# Substitutions in an antibody Fv directed at an archaeal Lrp/AsnC domain

The target is an Lrp/AsnC ligand binding domain-containing protein from a Thermoplasmatota archaeon.

Target sequence: MIKVENEEEYEEVLSSYYEGRGVSSLISLEIDTKEADGVAKDLADFDNVEDVLLVTGDVDLIVKARFKDYDHMKTFLTNEVSHFDGVEDVSSMMIVTTYKERGKLIEVEEDEEE

Starting Fv, numbered sequentially along each chain: VH: EVQLVESGGGLIQPGGSLRLSCVVSGFTIDGKNMSWIRQAPGKGLEWVSVIRASGKTDYADSVKGRFTISRDSSQNTLYLQMNSLRAEDTAVYYCARPRLRNRAWGQGTLVTVSS VL: DIQMTQSPSPLSASVGDRVTITCQASQDISFYLNWYQQKPGKAPKLLIHDADSLEAGVPSRFSGSGSGTDFTFTISSLQPEDIATYYCQQTLGNRLTFGGGTKVEIK

In silico complex, binder last:
């Protein structure tokens, strides 16, 4: 069970997404430097965006986001993110398992079968 | 607890100007996507303008160049400056946040553009 | 811009009938769709966000479904207080657009 500052609020959100077989992703953005701050602010306004980080290295932003399903993620990337001014490249990595989040250990059920 | 209260509507002659205000309580509009939406008498809903979290703006083609959306984060207030008003701008104007968290609509302010 | 085609308009039904309103988007909008109820002289009231998520306090006879381009709004058993105009609205991106509205009347 994921726990955060407002545990009751976050558990309600997570419970909602369990039924959707939710998808979590880390999204990397390469962005024209002058646009990066604006893109970060716009991304931070999205309900499903959990973290937006300006980073050093080959990419400019790292974004952690949740989605109802793969189609939601696809639409978000192709229709929202790719159209921000200055976005030059977008890549994503689907998160398979979260072991620790915001300093809290996450209990993981191994080998869950249908 | 979330309230959006529009004001500044009224009767104006074609070619005139008005500034609409929307005072927001219950959430902070800084860093939030906010829109103006209008409804002509007896007609459907029409999106007018948006100001994004970044501060970037966009407008419906019918108002582009004449209307300006802005906000004052210190007063938690959204504005719509309307210039060169035309009869077809007659509508109830709503301040709204129709997508993303804190979805809310105001009750509207009527703008009538008539000789 | 994304065009939203809403049908039927108008719609007449009897109390207790199942009412179905459809909304079609000109491109894939995933689940980025809201449904509103508007009574005369009132602001639109959000009933359903993200295609199928019912707003708090909205009666359970209201429901939404669909994704992609085809969306359905259903009133399972029409009540007299449901006389209103209903609108769909796509919420993909920043340039929002609305369906033309469906006026629901009791016959």
């Amino acid at each position: 069970m994921i726990k955060v500052e407002n545990e009751e609020e976050y558990e309600e959100v997570l419970s909602s997404y369990y039924e959707g077989r939710g998808v979590s992703s880390l999204i990397s953005l390469e962005i024209d430097t002058k646009e990066a701050d604006g893109v970060a602010k716009d991304l931070a306004d999205f309900d499903n965006v959990e973290d937006v980080l300006l980073v050093t290295g080959d990419v400019d932003l790292i974004v952690k986001a949740r989605f109802k399903d793969y189609d939601h993620m696809k639409t978000f990337l192709t229709n929202e993110v790719s159209h921000f001014d200055g976005v030059e490249d977008v890549s994503s990595m689907m998160i398979v398992t979260t072991y620790k989040e915001r300093g809290k250990l996450i209990e993981v059920e191994e080998d869950e079968e249908e | 607890e979330v309230q959006l209260v529009e004001s500044g509507g009224g009767l104006i002659q074609p070619g005139g100007s008005l500034r609409l205000s929307c005072v927001v309580s219950g959430f902070t509009i800084d860093g939030k996507n906010m829109s103006w939406i209008r409804q002509a008498p007896g007609k459907g809903l029409e999106w007018v303008s948006v100001i994004r979290a970044s501060g970037k703006t966009d407008y419906a083609d019918s108002v582009k160049g004449r209307f300006t959306i802005s906000r004052d984060s210190s007063q938690n207030t959204l504005y719509l400056q309307m210039n060169s008003l035309r009869a077809e701008d007659t509508a109830v104007y709503y301040c709204a946040r129709p997508r993303l968290r804190n979805r809310a609509w105001g009750q509207g302010t009527l703008v009538t553009v008539s000789s | 811009d994304i065009q939203m085609t809403q049908s039927p308009s108008p719609l007449s039904a009897s109390v207790g009938d199942r009412v179905t309103i459809t909304c079609q988007a000109s491109q894939d909008i995933s689940f980025y769709l809201n449904w509103y109820q508007q009574k005369p002289g009132k602001a639109p009231k959000l009933l359903i966000h993200d295609a199928d998520s019912l707003e708090a306090g909205v009666p359970s006879r209201f429901s939404g479904s669909g994704s992609g381009t085809d969306f359905t709004f259903t009133i399972s058993s029409l009540q007299p207080e449901d006389i209103a105009t209903y609108y769909c609205q796509q919420t993909l991106g920043n340039r929002l657009t609305f369906g033309g509205g469906t006026k629901v009347e009791i016959k």

All structures and binding effects described here are computed, and only experiments could confirm them.

## Heavy-chain N33R and L100A, light-chain G93K

This variant is set against the starting design, and its predicted binding is inferior. Heavy-chain R33 keeps the backbone hydrogen bond to target D45, but A100 is too short to reproduce the leucine's packing against target D45 and F46. Light-chain K93 trades a backbone hydrogen bond to target E80 for bonds to target N79 and H83. The pose shifts, and heavy-chain R101 loses its salt bridge to target D47. No single substitution can be blamed, and the start remains the working design.

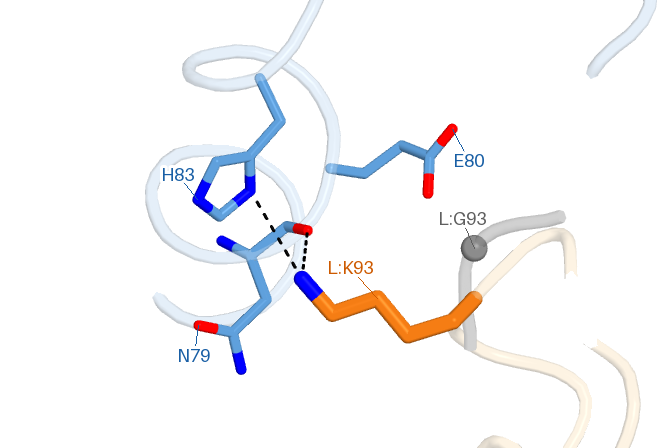
Light-chain G93K beside target N79, E80 and H83, with the old side chain in gray, the new one in orange and target residues in blue. Only one of the repeated predictions is pictured each time, with dashes for its possible hydrogen bonds; the description keeps to bonds found in a majority of the models.

## Heavy-chain R52K and L100I, light-chain D50Y

Placed in the working design, these substitutions leave predicted binding about where it was. Heavy-chain K52 preserves the positive charge and the salt bridge to target D42. In a shifted pose, heavy-chain I100 lies against target Y10, V13 and D47, while light-chain Y50 reaches target Y17. Heavy-chain R99 switches its salt bridge from target E80 to D45. The rearrangement brings no net gain and is not kept.

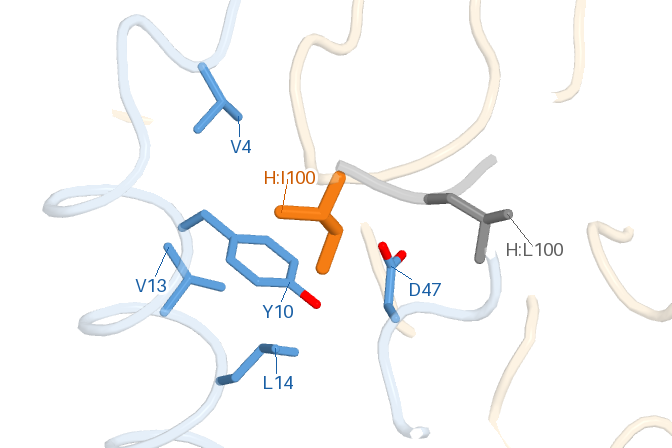
Heavy-chain L100I near target Y10, V13 and D47, with the old binder laid onto the new pose.

## Heavy-chain K32T, light-chain F31L and L92N

The variant behaves in the model as a compromised binder. Heavy-chain position 32 only grazes target D45 with either residue, and light-chain L31 retains the phenylalanine's contacts with target K68 and H72. The clearest local change is at light-chain 92, where polar asparagine gives up the leucine's packing against target T75, N79 and E80. Heavy-chain R99 and R101 also lose salt bridges, so the cause may be shared. The set is dropped.

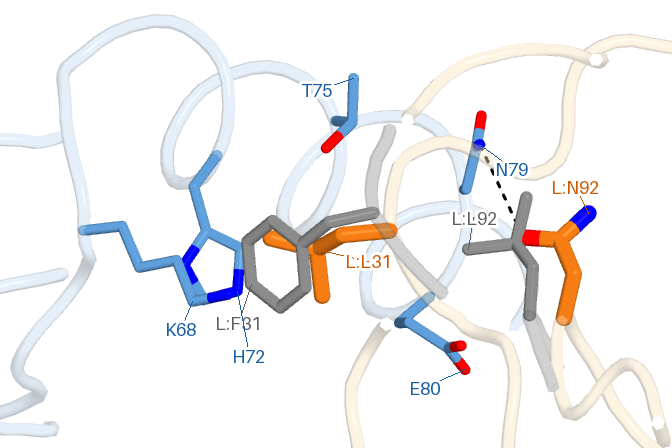
Light-chain F31L and L92N with target K68, H72, T75, N79 and E80.

## Heavy-chain R99T

Predicted affinity after R99T stands far below that of the working design. This CDR-H3 arginine forms a salt bridge with target E80, and threonine has neither the charge nor the reach to replace it. That loss may contribute, but the variant yields no reliable pose to inspect. Arginine stays.

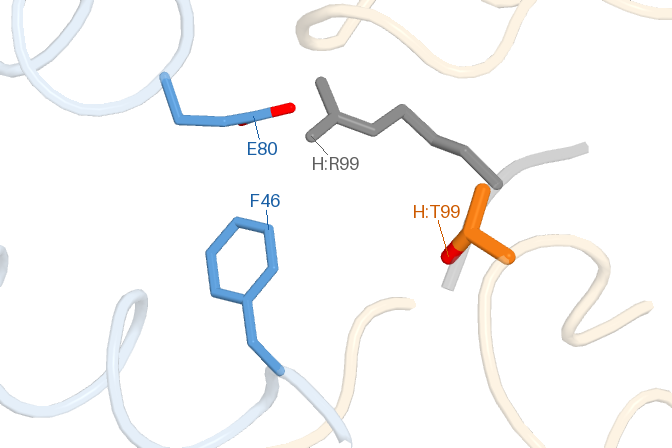
Heavy-chain R99T with target F46 and E80.

## Heavy-chain G31L

In silico, G31L should raise affinity for the target. The CDR-H1 glycine makes only glancing contact with target D45, whereas leucine rests against K41 on the same target helix. A lysine has a long hydrocarbon stem beneath its charge, and covering it plausibly explains the gain, even though heavy-chain R101 stops packing against target D47. G31L enters the working design.

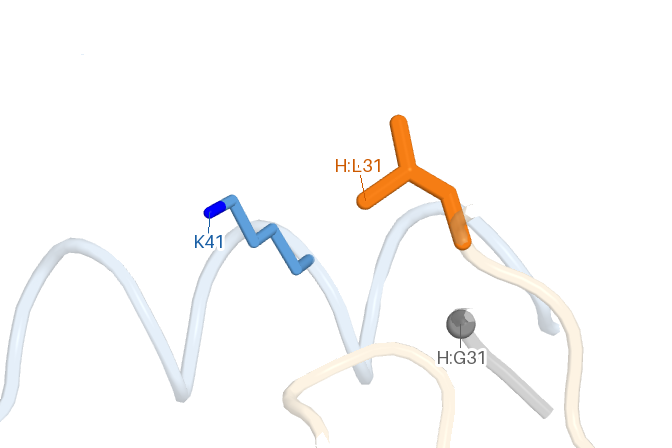
Heavy-chain G31L beside target K41.

## Light-chain H49R, D52Q and G93R

These substitutions leave the predicted hold on the target far looser. In the working design, light-chain framework residue H49 lies against target Y17, D52 pairs with target K68, and G93 bonds through its backbone to target E80. Glutamine cannot form that ion pair, and both arginines add bulk. With no trustworthy pose, these remain possible explanations only, and all three are discarded.

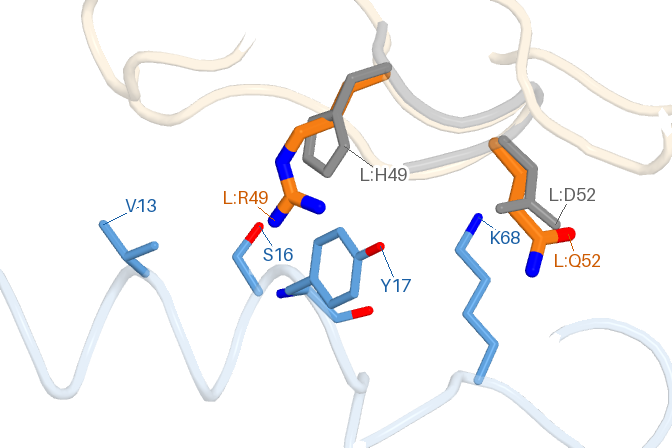
Light-chain H49R and D52Q near target Y17 and K68, with the variant laid onto the earlier design's pose.

## Heavy-chain R52N, light-chain Y32S and H49F

When this variant is set against the working design, their predicted binding is nearly indistinguishable. Heavy-chain N52 still touches target D42, without the salt bridge. Light-chain S32 and F49 make no lasting contact where their predecessors met target T75 and Y17, while light-chain D50 gains packing against target K68. The contacts do not explain why the losses cost so little. The working design is unchanged.

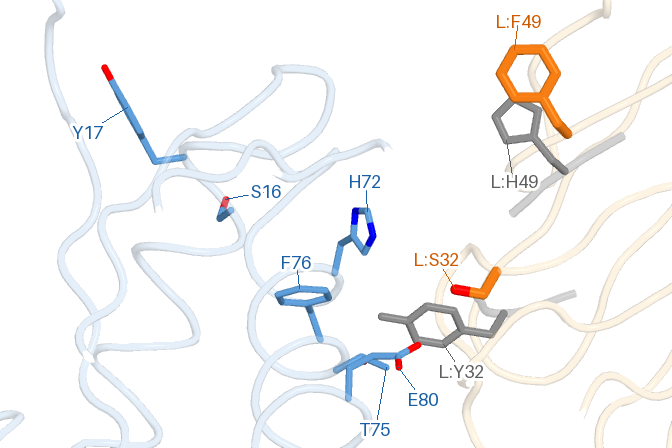
Light-chain Y32S and H49F with target residues including Y17, H72 and T75.

## Heavy-chain A53Y and L100I, light-chain H49R

Placed in the working design, this set shifts predicted binding very unfavorably, and no dependable pose emerges. Heavy-chain A53 sits close against the target helix, touching K41 and D45 and bonding through its backbone to D42, so a tyrosine may not fit. L100I has already appeared in a neutral combination, whereas H49R has now featured in two large predicted losses. Neither A53Y nor H49R is isolated, and nothing is carried forward.

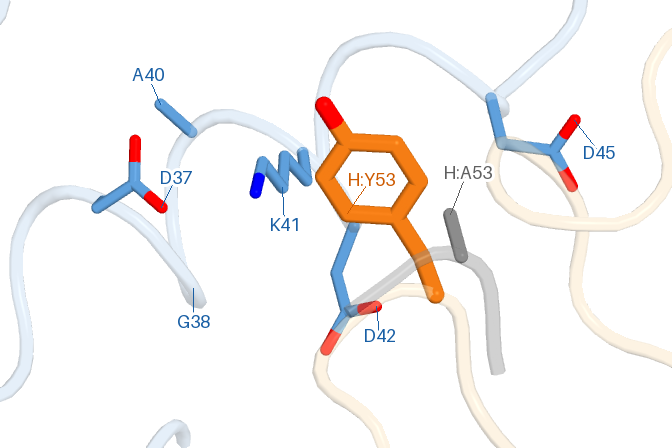
Heavy-chain A53Y near target G38, K41, D42 and D45, with the variant laid onto the earlier design's pose.

## Heavy-chain R99M

Variant R99M is modelled as a compromised binder. In the current working design, the arginine forms a salt bridge and a hydrogen bond with target D45 and lies against target F46. Methionine is long but uncharged, and holds no persistent contact here. As with threonine, removing this charge with no accompanying change appears costly, and arginine is retained.

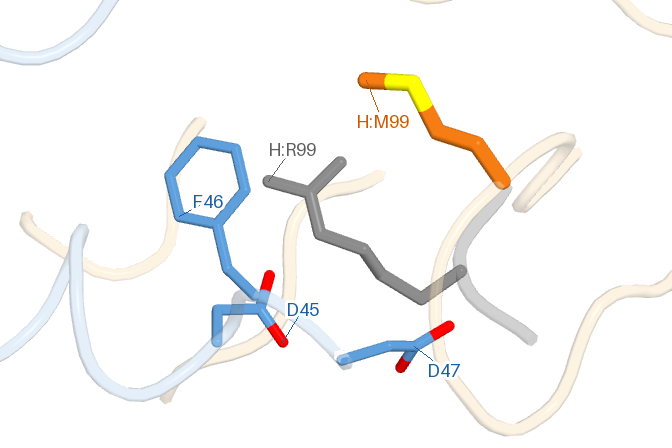
Heavy-chain R99M with target D45, F46 and D47.

## Heavy-chain R101E

Computed affinity after R101E falls below that of the working design. The backbone hydrogen bond to target D47 survives, but the charge reversal puts a carboxylate near an acidic loop, which may be unfavorable in this background. Elsewhere, light-chain Y32 loses its packing against target T75, and light-chain D28 gains a backbone bond to target N79. The substitution is set aside.

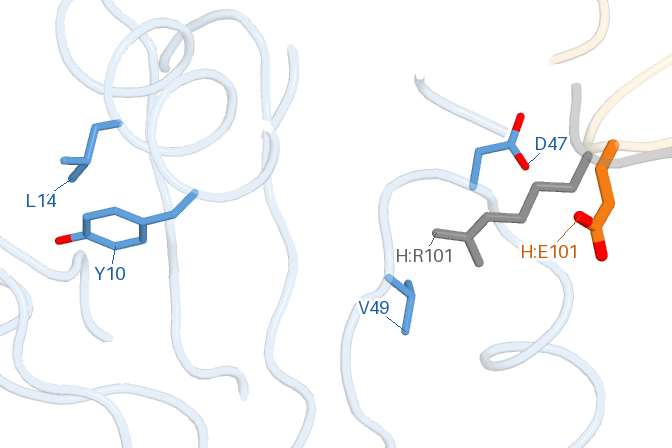
Heavy-chain R101E with target Y10, L14, D47 and V49.

## Light-chain F31G

In silico, F31G should increase affinity. The phenylalanine, which touches the target in the starting design, no longer does so consistently, and neither does the glycine. The change appears next door, where light-chain Y32 gains a hydrogen bond to the backbone of target H72. Removing an idle ring and freeing the backbone may let CDR-L1 settle against this helix. F31G joins heavy-chain G31L in the working design.

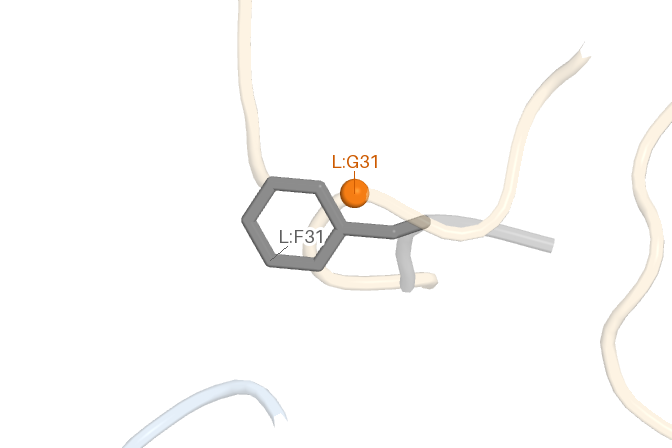
Light-chain F31G, with no target residue close enough to be drawn.

## Heavy-chain N33R, R99M and R101E

Together, these substitutions leave the predicted hold on the target tighter. Heavy-chain R33 keeps the backbone bond to target D45. Heavy-chain M99 gives up the arginine's salt bridge to target D45 but lies against target F46, a suitable partner for a nonpolar side chain. Heavy-chain E101 retains its backbone bond to target D47, although it loses the arginine's other contacts and brings like charges together.

The new bonds form on the light chain: Q27 to target N79, and S30 to target T75 and the backbone of D71. The Fv may be seating better on that side. R99M and R101E each lower predicted affinity alone, and N33R appears earlier in a losing set, so the benefit seems to depend on the combination or on the light-chain F31G background. All three are carried forward.

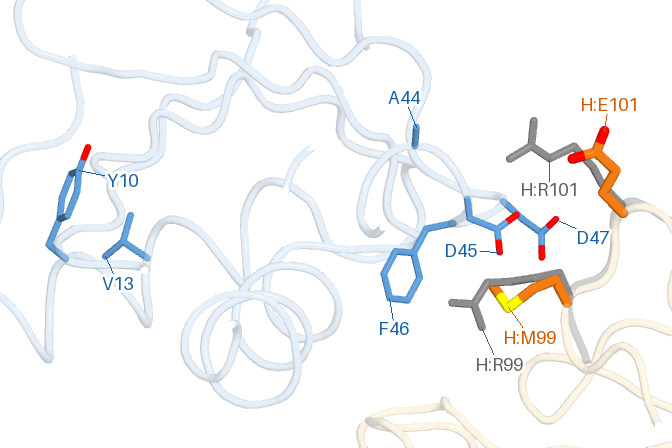
Heavy-chain R101E and R99M with target residues including D45, F46 and D47.

## Heavy-chain R52P and K56R, light-chain L92Y

Set against the working design, this variant shows far inferior predicted binding and has no well-defined pose. Proline removes the salt bridge from heavy-chain 52 to target D42, but so does asparagine in an earlier, neutral set, making distortion of CDR-H2 a more plausible concern. K56R conserves the charge that pairs with target E35 and D85, while light-chain L92Y adds bulk beside target T75 and N79. Their effects cannot be separated, and none is kept.

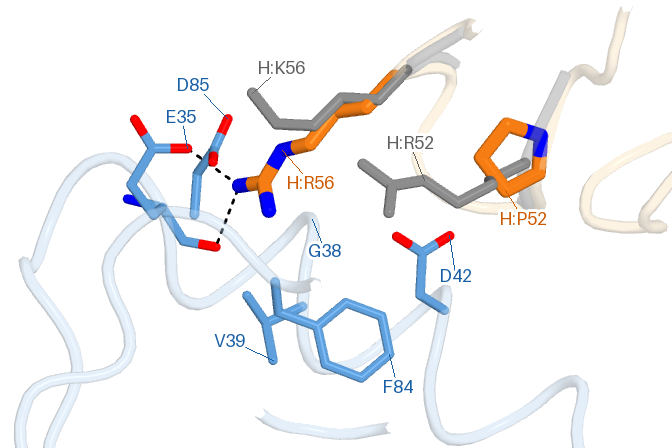
Heavy-chain K56R and R52P with target residues including E35, D42 and D85.

## Light-chain S30I

Placed in the working design, S30I shifts predicted binding sharply for the worse. Isoleucine lies against target H72 and T75 as serine does, but has no hydroxyl for the bonds to target T75 and the D71 backbone. Hydrogen bonds from light-chain Q27 and G31 disappear too. Nonpolar contact seems a poor replacement for this polar network, and serine stays.

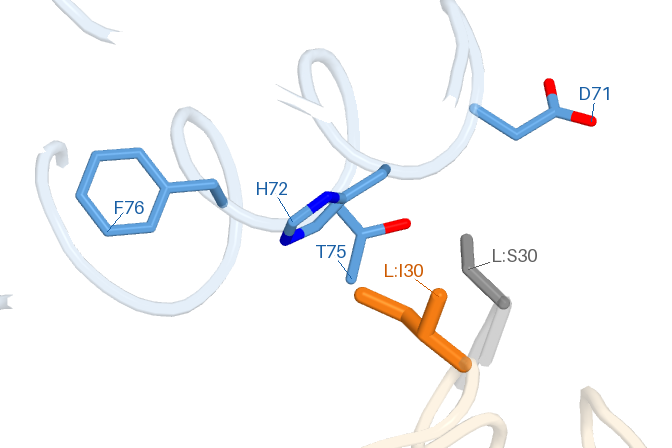
Light-chain S30I with target D71, H72, T75 and F76.

## Light-chain L92N

Variant L92N behaves computationally as a weakened binder. Asparagine gains a hydrogen bond to target N79 but loses the leucine's packing against target T75, and light-chain S30 and Y32 lose their hydrogen bonds to the same helix. Leucine probably helps position the neighboring CDR-L1, which also fits the earlier set containing L92N. It is retained.

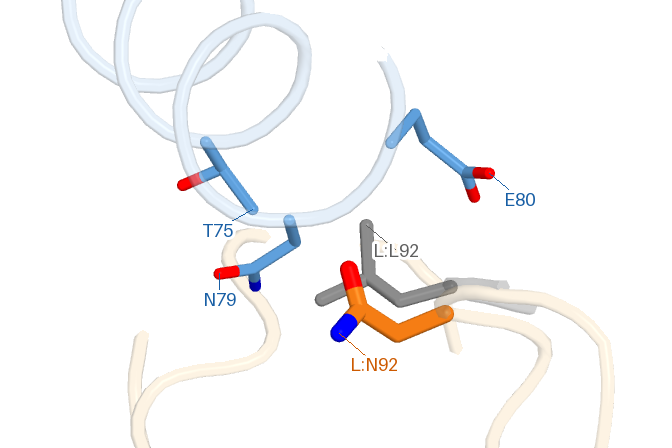
Light-chain L92N with target T75, N79 and E80.

## Light-chain S30R

Expected affinity after S30R stands far below that of the working design. Arginine only brushes target T75, T78 and N79, replacing none of the serine's bonds, and light-chain Q27, G31 and Y32 lose hydrogen bonds as well. Since a nonpolar and a charged replacement both fare badly, the site seems to call for a small polar residue. Serine again remains.

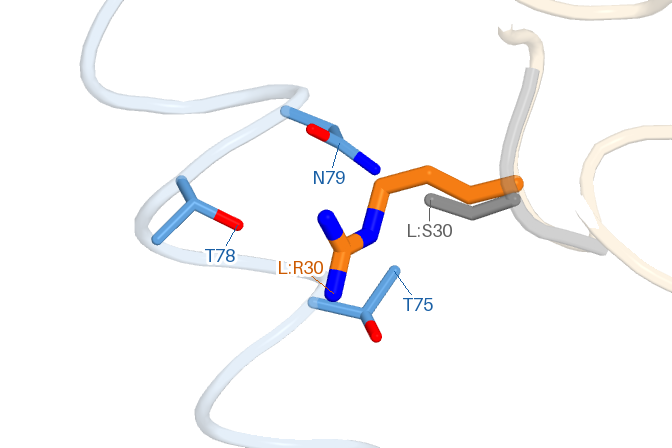
Light-chain S30R near target T75, T78 and N79, with the old binder laid onto the new pose.

## The final design and what the target favors

The best design carries heavy-chain G31L, N33R, R99M and R101E with light-chain F31G. It is predicted to bind far better than the start, and its interface is modelled with confidence.

Final sequences: VH: EVQLVESGGGLIQPGGSLRLSCVVSGFTIDLKRMSWIRQAPGKGLEWVSVIRASGKTDYADSVKGRFTISRDSSQNTLYLQMNSLRAEDTAVYYCARPMLENRAWGQGTLVTVSS VL: DIQMTQSPSPLSASVGDRVTITCQASQDISGYLNWYQQKPGKAPKLLIHDADSLEAGVPSRFSGSGSGTDFTFTISSLQPEDIATYYCQQTLGNRLTFGGGTKVEIK

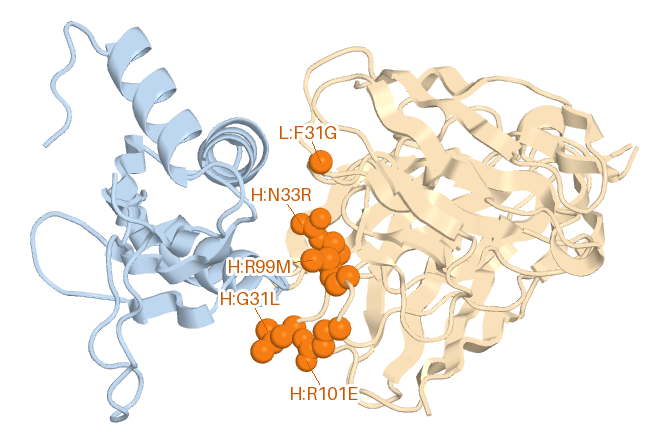
The whole final complex, with the target in pale blue, the binder in pale orange and side chains that differ from the start as orange spheres.

Along the acidic target helix from E35 to D45, the predictions favor positive and hydrogen-bonding partners combined with nonpolar cover. Heavy-chain K56 pairs with target E35 and nearby D85, R52 and S54 with target D42, and R97 with target D45, though the R52 charge is dispensable in one combination. Heavy-chain L31 covers target K41, with small A53 fitting alongside. At the adjoining target loop, heavy-chain M99 meets F46, while L100 and E101 bond to D47 through their backbones. The predictions support giving up the arginines at heavy-chain 99 and 101 only within the combination that includes N33R and light-chain F31G.

At the target helix from D71 to E80, the predictions favor a close polar fit from the light chain: serine at 30, glycine at 31 and hydrogen bonds from Q27 and Y32, supported by nonpolar L92 against target T75 and N79. Light-chain D52 supplies a negative partner for target K68.

The clearest changes to avoid are bulky residues at light-chain 30, asparagine at light-chain 92, and lone replacement of either heavy-chain R99 or R101. Heavy-chain R52P and A53Y and light-chain H49R are also suspect, although they appear only in combinations.